# Reshaping a minibinder against an SMI1/KNR4 family protein

Let's begin with a tyrosine, the next-to-last residue of our target, an SMI1/KNR4 family protein from Streptomyces fructofermentans. It sat in a loop, offering a ring to lean on and a hydroxyl for hydrogen bonding, in a site that mixed hydrophobic strands with acidic loops.

Here is the target: MAPEFGEREPVDWSWLQAGWGVAGFPSDYVEFMSRYGSGGIEDSLYIVPPSVPGDPDEGGMVYVTENANGLVGSEPFSVLAWGVTIAGDILCWKVGHSDPDQWTVSVWKRNDLTSPWLDFDCGLSGFLVGMFLCEYATCPLSDETVWGCSAPKFLSDAYIRRCEEEGVLPWTGEPDPYAGRSIDGYS

And here is the starting binder, 69 residues in three helices: MSRSLFLAYFFIDNSKVPKKESILLMMDNVNAQIERIEKSDVSEEKRARAIALRYDMLEFLAERYRKEQ

Predicted structure:
Amino acid sequence: MAPEFGEREPVDWSWLQAGWGVAGFPSDYVEFMSRYGSGGIEDSLYIVPPSVPGDPDEGGMVYVTENANGLVGSEPFSVLAWGVTIAGDILCWKVGHSDPDQWTVSVWKRNDLTSPWLDFDCGLSGFLVGMFLCEYATCPLSDETVWGCSAPKFLSDAYIRRCEEEGVLPWTGEPDPYAGRSIDGYS
Amino acid sequence: MSRSLFLAYFFIDNSKVPKKESILLMMDNVNAQIERIEKSDVSEEKRARAIALRYDMLEFLAERYRKEQ
């Protein structure tokens, strides 16, 4: 791995478990947050910050999960989102099992109109390894940037925010021509 | 939030109405990605598909920009 660009994200797992009504979270996700925090892989696949329904600053996990479950519709299962791509793919767990280490990855692939939900018999870390090693028949994401990537680079949300505050493009280190502008605008 | 995460959130739910300045910043982010991809060490075919995706994103954003007043 390139020099450490991750930043540990302190997470109140008990509070999250209570807010989502689950017995816990997958151990690989917990470890990922403790070592790297939320952030992006190759400016393409973003692992979203954890959040709780009803919190004024819900963002991340809540926002993406609400969108993902809307796409599931009335099916007898629900999902909990852990990631999104810049192309609008959504990466989730199916949250049916009482043991969260048994939750499996399901991906909603943007613009696959025939069968958009793709299921995998693995967790988050197994899914990412399969992406890097091209272990699936075809790329399950609309953006293929991480597919077969031999030296994937991760930047934490904290590092990216610091770069943007300093007027630096995080993925290249070059000056940001739009330094000082915020992208939180909705009318 | 980061420009890339905002872009991702916009594409999963584009029912919200972003300000025109936010649309421009998203387009600039996509253009920066194209520049990185053009310099990348991936196969020509993977590079072409990655760039084609970004042009589709730019077309969508440009149309959305023109509709917002």

Every structure and binding outcome here was computed, not measured. Each variant was built on the best design so far, which I'll call the baseline, and compared with it.

## R3M and Y9F

With R3M and Y9F in helix 1, the complex was predicted to form far less readily. Binder Arg3 had made a salt bridge with target Asp176, while binder Tyr9 had nestled among target Val48, Tyr63, Val64 and Val84 and hydrogen-bonded to the Gly60 backbone. Losing the charge or the hydroxyl may have mattered, but the variant could not be placed reliably.

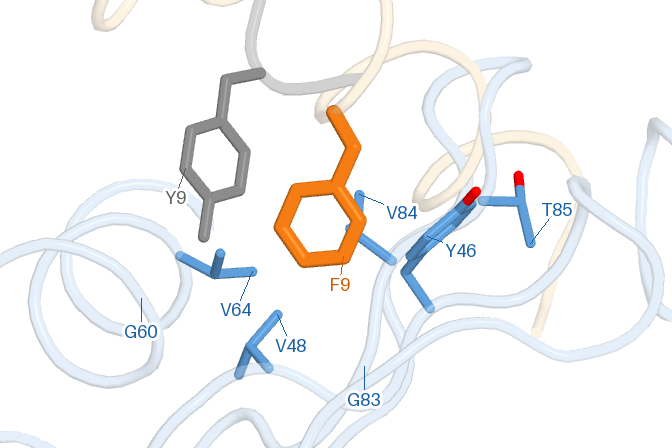
Y9F overlaid on the earlier pose, with the old side chain gray, the new one orange, and target residues including Val48, Gly60 and Val84 blue. Throughout, dashed lines are the polar contacts of just the one model drawn; the text goes by what most predictions agree on, which may be fewer bonds.

## F6A, Y9I and Q33Y

My read on F6A, Y9I and Q33Y: probably a large loss in predicted affinity. In helix 1, Ala6 gave up the ring that had touched target Ile183, Asp184 and Tyr186, and Ile9 reached only target Gly59 and Tyr63. A new hydrogen bond from Tyr33, in helix 2, to target Thr145 apparently could not compensate.

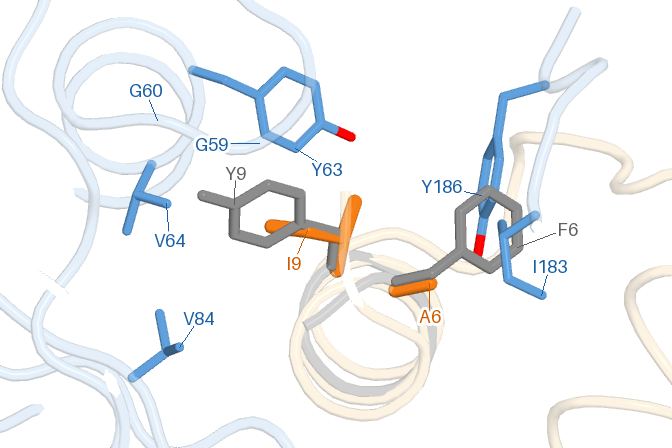
Y9I and F6A with target Gly59, Tyr63, Ile183 and Tyr186.

## K16A and S22D

When the binder carried K16A and S22D, its modelled affinity rose. Ala16, in a binder loop, still touched target Tyr186. In helix 2, where serine had only grazed the target, Asp22 rested against Ile183 and hydrogen-bonded to the Asp184 backbone. That closer hold may explain the gain, though neither mutation was tested alone. Both entered the baseline.

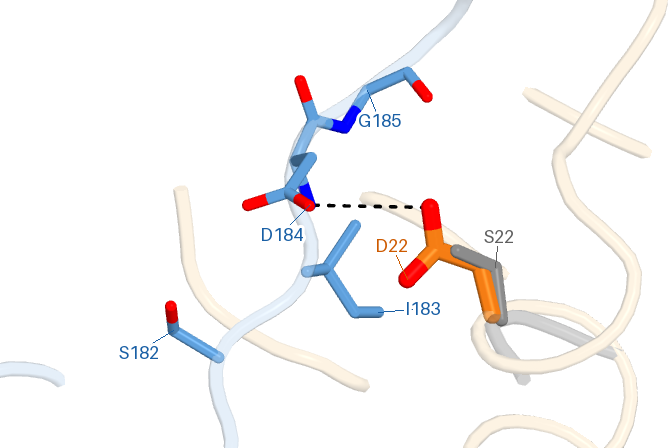
S22D beside target Ile183, Asp184 and Gly185.

## I12M, D13V and R36H

Predicted affinity for the I12M, D13V and R36H variant dropped steeply. Binder Ile12 had fitted among target Val64, Val84 and Ile90, binder Asp13 had hydrogen-bonded to target Tyr63, and Arg36 in helix 2 had paired with target Asp43. Valine cannot make that hydrogen bond and histidine is mostly uncharged, but without a trustworthy pose the cause stayed uncertain.

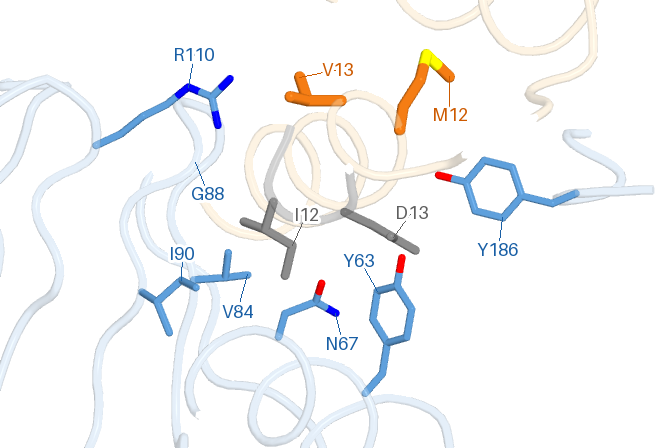
I12M and D13V overlaid on the earlier pose, near target Tyr63, Val84 and Ile90.

## Y9R and N29H

Once Y9R and N29H were made, the modelled interaction weakened. Binder Arg9 left target Val64 and Val84 and hydrogen-bonded to Tyr63 and Tyr186, while His29 in helix 2 merely brushed target Asp43. Those contacts alone did not explain the loss.

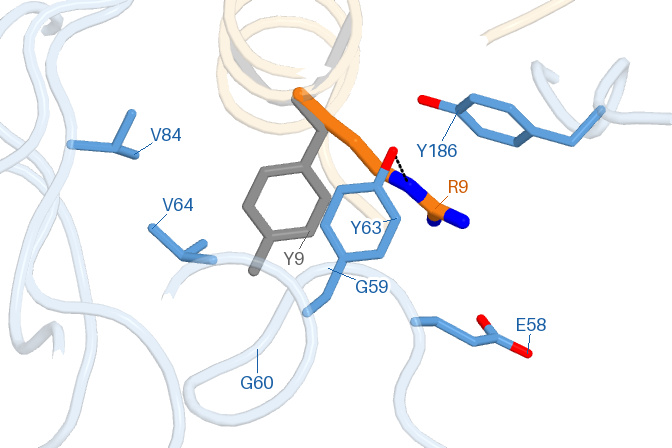
Y9R among target Tyr63, Val64, Val84 and Tyr186.

## F6Y, Y9L and D13Y

With F6Y, Y9L and D13Y, the complex was expected to form much less readily. Binder Tyr6 kept target Ile183 but lost Gly185 and Tyr186, and binder Leu9 missed the target's valines. Just past helix 1, Tyr13 lacked aspartate's hydrogen bond to target Tyr63. Any of these could have contributed.

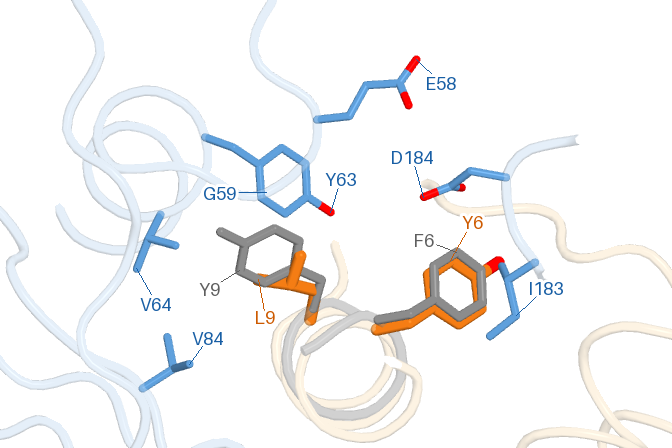
Y9L and F6Y with target Tyr63, Val64, Val84 and Ile183.

## M26F, N29H and A50L

For M26F, N29H and A50L, the prediction was a probable gain in affinity. None of these binder positions had held a steady contact. Now, in helix 2, Phe26 leaned on target Ile183 and His29 hydrogen-bonded to target Asp43, while Leu50 in helix 3 reached target Glu144. Larger side chains plausibly closed gaps, and all three were carried forward.

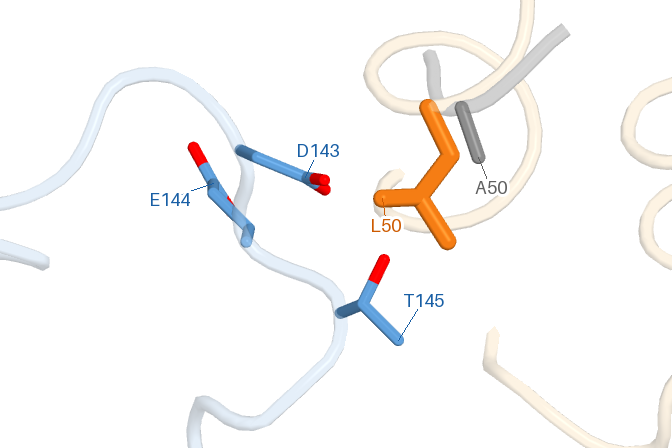
A50L facing target Asp143, Glu144 and Thr145.

## Y9K, D22S and L50A

When the binder carried Y9K, D22S and L50A, its computed affinity fell sharply. Binder Lys9 traded target Val64 for Glu58 and Tyr186. The other two mutations restored smaller starting residues, loosening contact with target Ile183 and Glu144, so lysine could not be blamed alone.

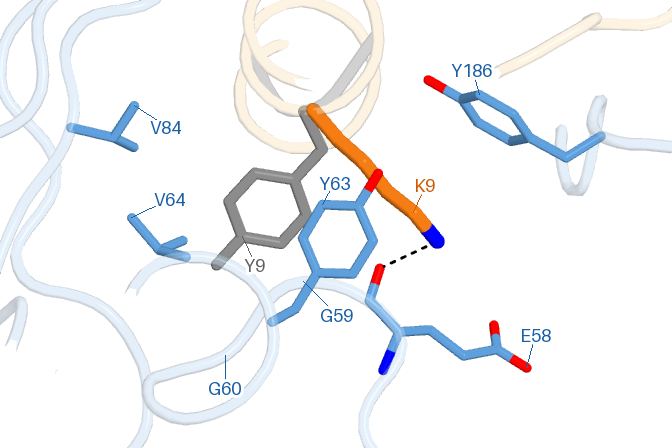
Y9K near target Glu58, Tyr63, Val64 and Tyr186.

## L7F, I12T and D28E

Predicted affinity for the L7F, I12T and D28E variant went far down. Binder Phe7 and Glu28 kept their respective target partners, Ile86 and Tyr178. Binder Thr12, however, lost target Val64 and Asn67, and its neighbour Phe11 no longer packed against target Ala87 and Arg110. I suspect a small polar side chain suited that largely hydrophobic patch poorly.

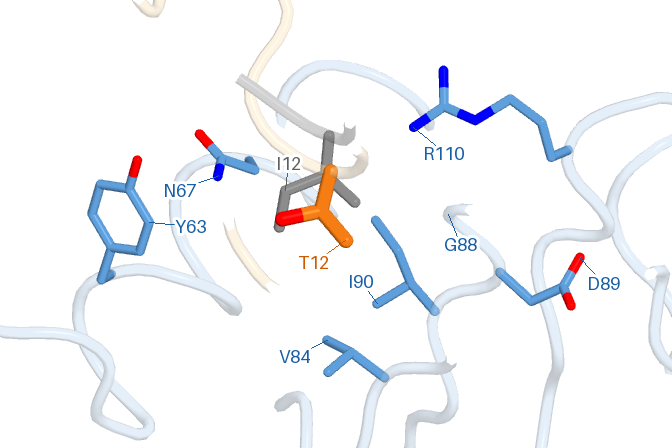
I12T among target Asn67, Val84, Gly88 and Ile90.

## Y9L, D13E and D28G

Once Y9L, D13E and D28G were made, the predicted interaction was undermined. Binder Leu9 exchanged target Val64 for Tyr186. Binder Glu13 kept its charge but lost the hydrogen bond to target Tyr63, perhaps through its extra length. Gly28 scarcely reached target Tyr178 and may also have loosened helix 2.

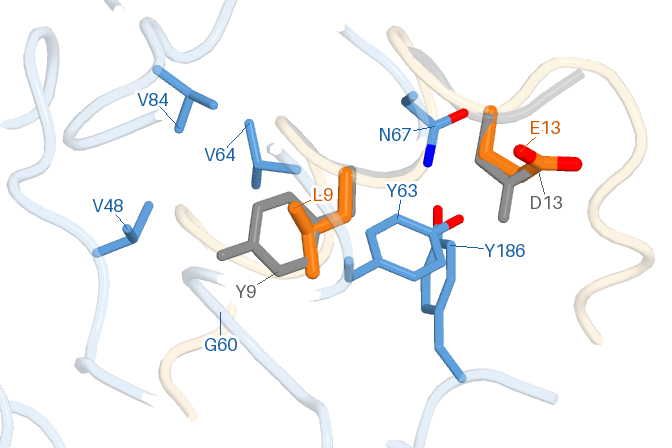
Y9L and D13E with target Tyr63, Val64 and Tyr186.

## Y9R and V30I

With Y9R and V30I, the complex was predicted to form about as readily, so the baseline stayed. Binder Arg9 held target Tyr63 but released Val64, and Ile30 in helix 2, like the valine before it, made no lasting contact. Arginine seemed tolerable here.

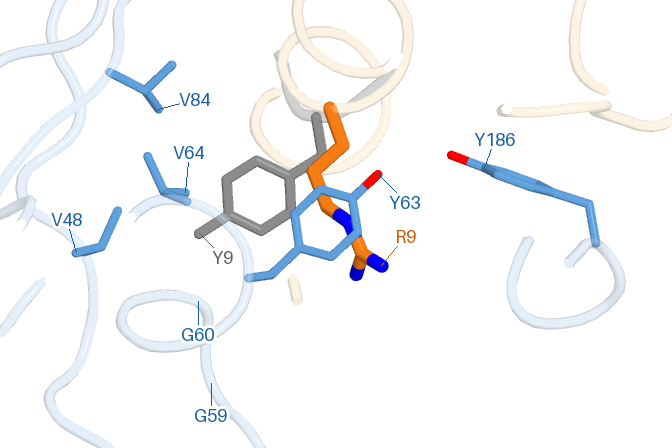
Y9R beside target Tyr63, Val64 and Tyr186.

## R54K and M57L

My read on R54K and M57L, both in helix 3: probably a large loss in computed affinity. Binder Arg54 had formed a salt bridge with target Asp143 and a hydrogen bond with Thr145; lysine kept neither. Binder Leu57 retained target Ala87 but lost Ile86. Both mutations were conservative, which suggested that reach and shape mattered beyond charge or greasiness.

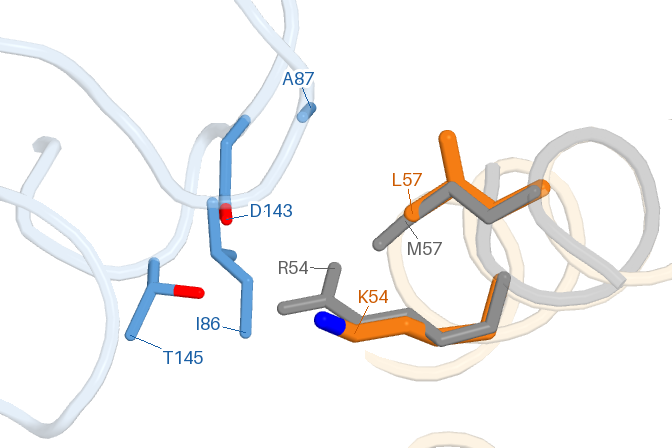
M57L and R54K with target Ile86, Ala87, Asp143 and Thr145.

## Y9R, F10E and N14E

When the binder carried Y9R, F10E and N14E, its predicted affinity rose, and this became the baseline. Binder Arg9 hydrogen-bonded to the target's Glu58 backbone and to Tyr186. Next along helix 1, Glu10 also bonded to that tyrosine, where phenylalanine had found no steady partner. Glu14, in the binder's loop, stayed unengaged.

Notice that Y9R had now accompanied a loss, a tie and a gain. Its value probably depended on its surroundings, perhaps on Glu10.

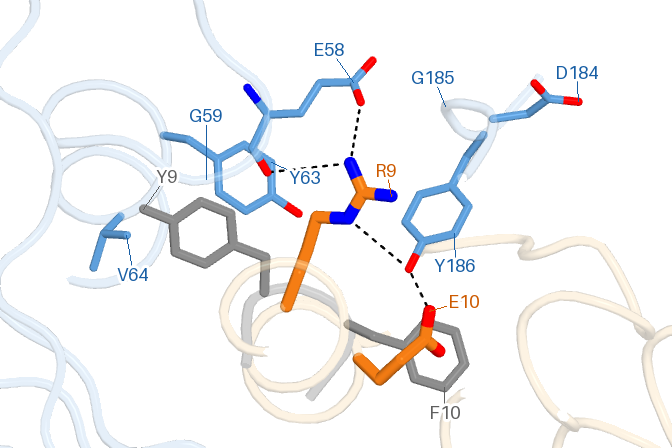
Y9R and F10E with target Glu58, Tyr63 and Tyr186.

## K46Y and L50A

Predicted affinity for the K46Y and L50A variant went down. In helix 3, Lys46 had hydrogen-bonded to the backbone of target Glu144, Thr145 and Trp147, a natural job for an ammonium group. Tyrosine only rested against Glu144, and binder Ala50 lost leucine's contacts with the same loop. Either could have contributed.

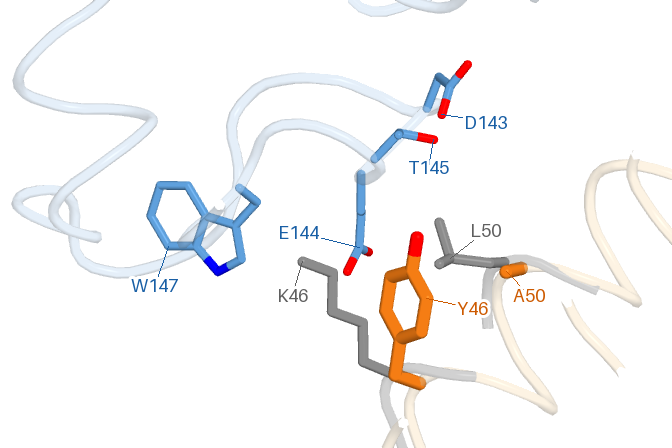
K46Y and L50A beside target Glu144, Thr145 and Trp147.

## V30I, E44D and R64K

Once V30I, E44D and R64K were made, the modelled interaction was essentially preserved. These positions in helices 2 and 3 had no stable target contact before or after, which probably explained the tie. None was kept.

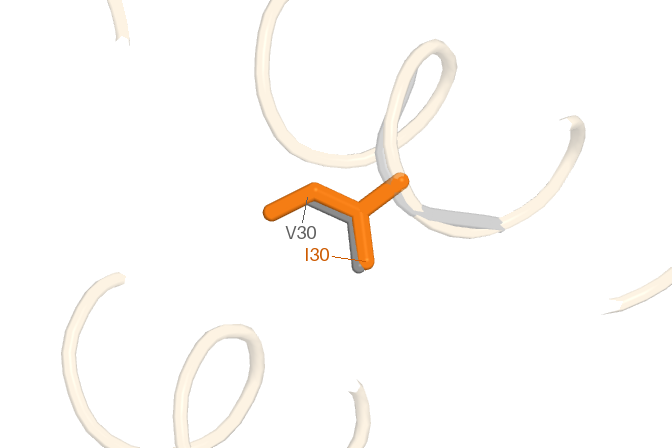
V30I, with no target residue close enough to draw.

## A16L and V30I

With A16L and V30I, the complex was expected to form about as readily, and the baseline stood. Binder Leu16 touched target Tyr186 as alanine had, apparently gaining nothing from its bulk, and binder Ile30 again found no partner.

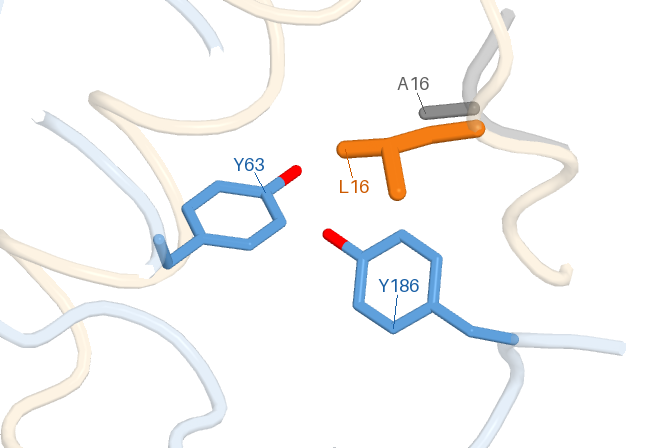
A16L near target Tyr63 and Tyr186.

## K16A, S22D, M26F, N29H, A50L, Y9R, F10E and N14E together

The best design carried these eight mutations. It was predicted to bind far better than the start, with a confidently modelled interface.

Here is its sequence: MSRSLFLAREFIDESAVPKKEDILLFMDHVNAQIERIEKSDVSEEKRARLIALRYDMLEFLAERYRKEQ

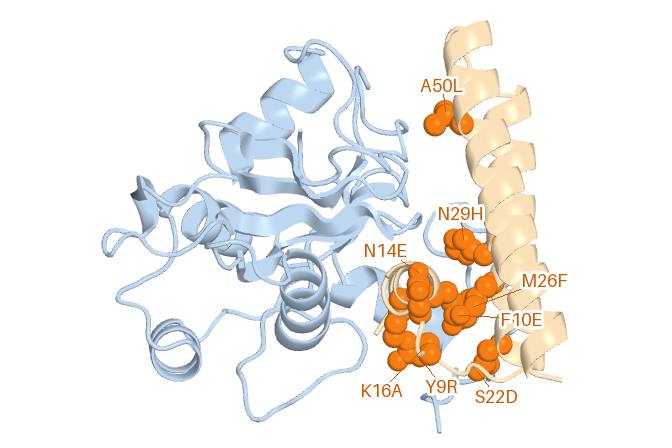
The whole final complex, with the target pale blue, the binder pale orange, and side chains that differ from the start as orange spheres.

So what did this target want? Since mutations came in groups, each preference is an inference. Along binder helix 1 and just beyond, the predictions favored Arg3 against target Asp176, and hydrophobic Phe6 and Ile12 against target Ile183 and Ile90. They also favored hydrogen-bonding partners for the target's tyrosines: binder Arg9 with Glu10 for Tyr186, and binder Asp13 for Tyr63.

In helix 2, they favored Asp22 and Phe26 around target Ile183, with His29 and Arg36 facing target Asp43. In helix 3, they favored basic Lys46 and Arg54, plus Leu50, along the target's acidic Asp143–Glu144 loop, and Met57 on target Ile86.

The changes to avoid were those seen in the weaker predictions: shrinking binder positions 6 or 50, replacing Ile12 or Asp13, putting leucine or isoleucine at position 9, and swapping the basic anchors, even for a residue of the same charge.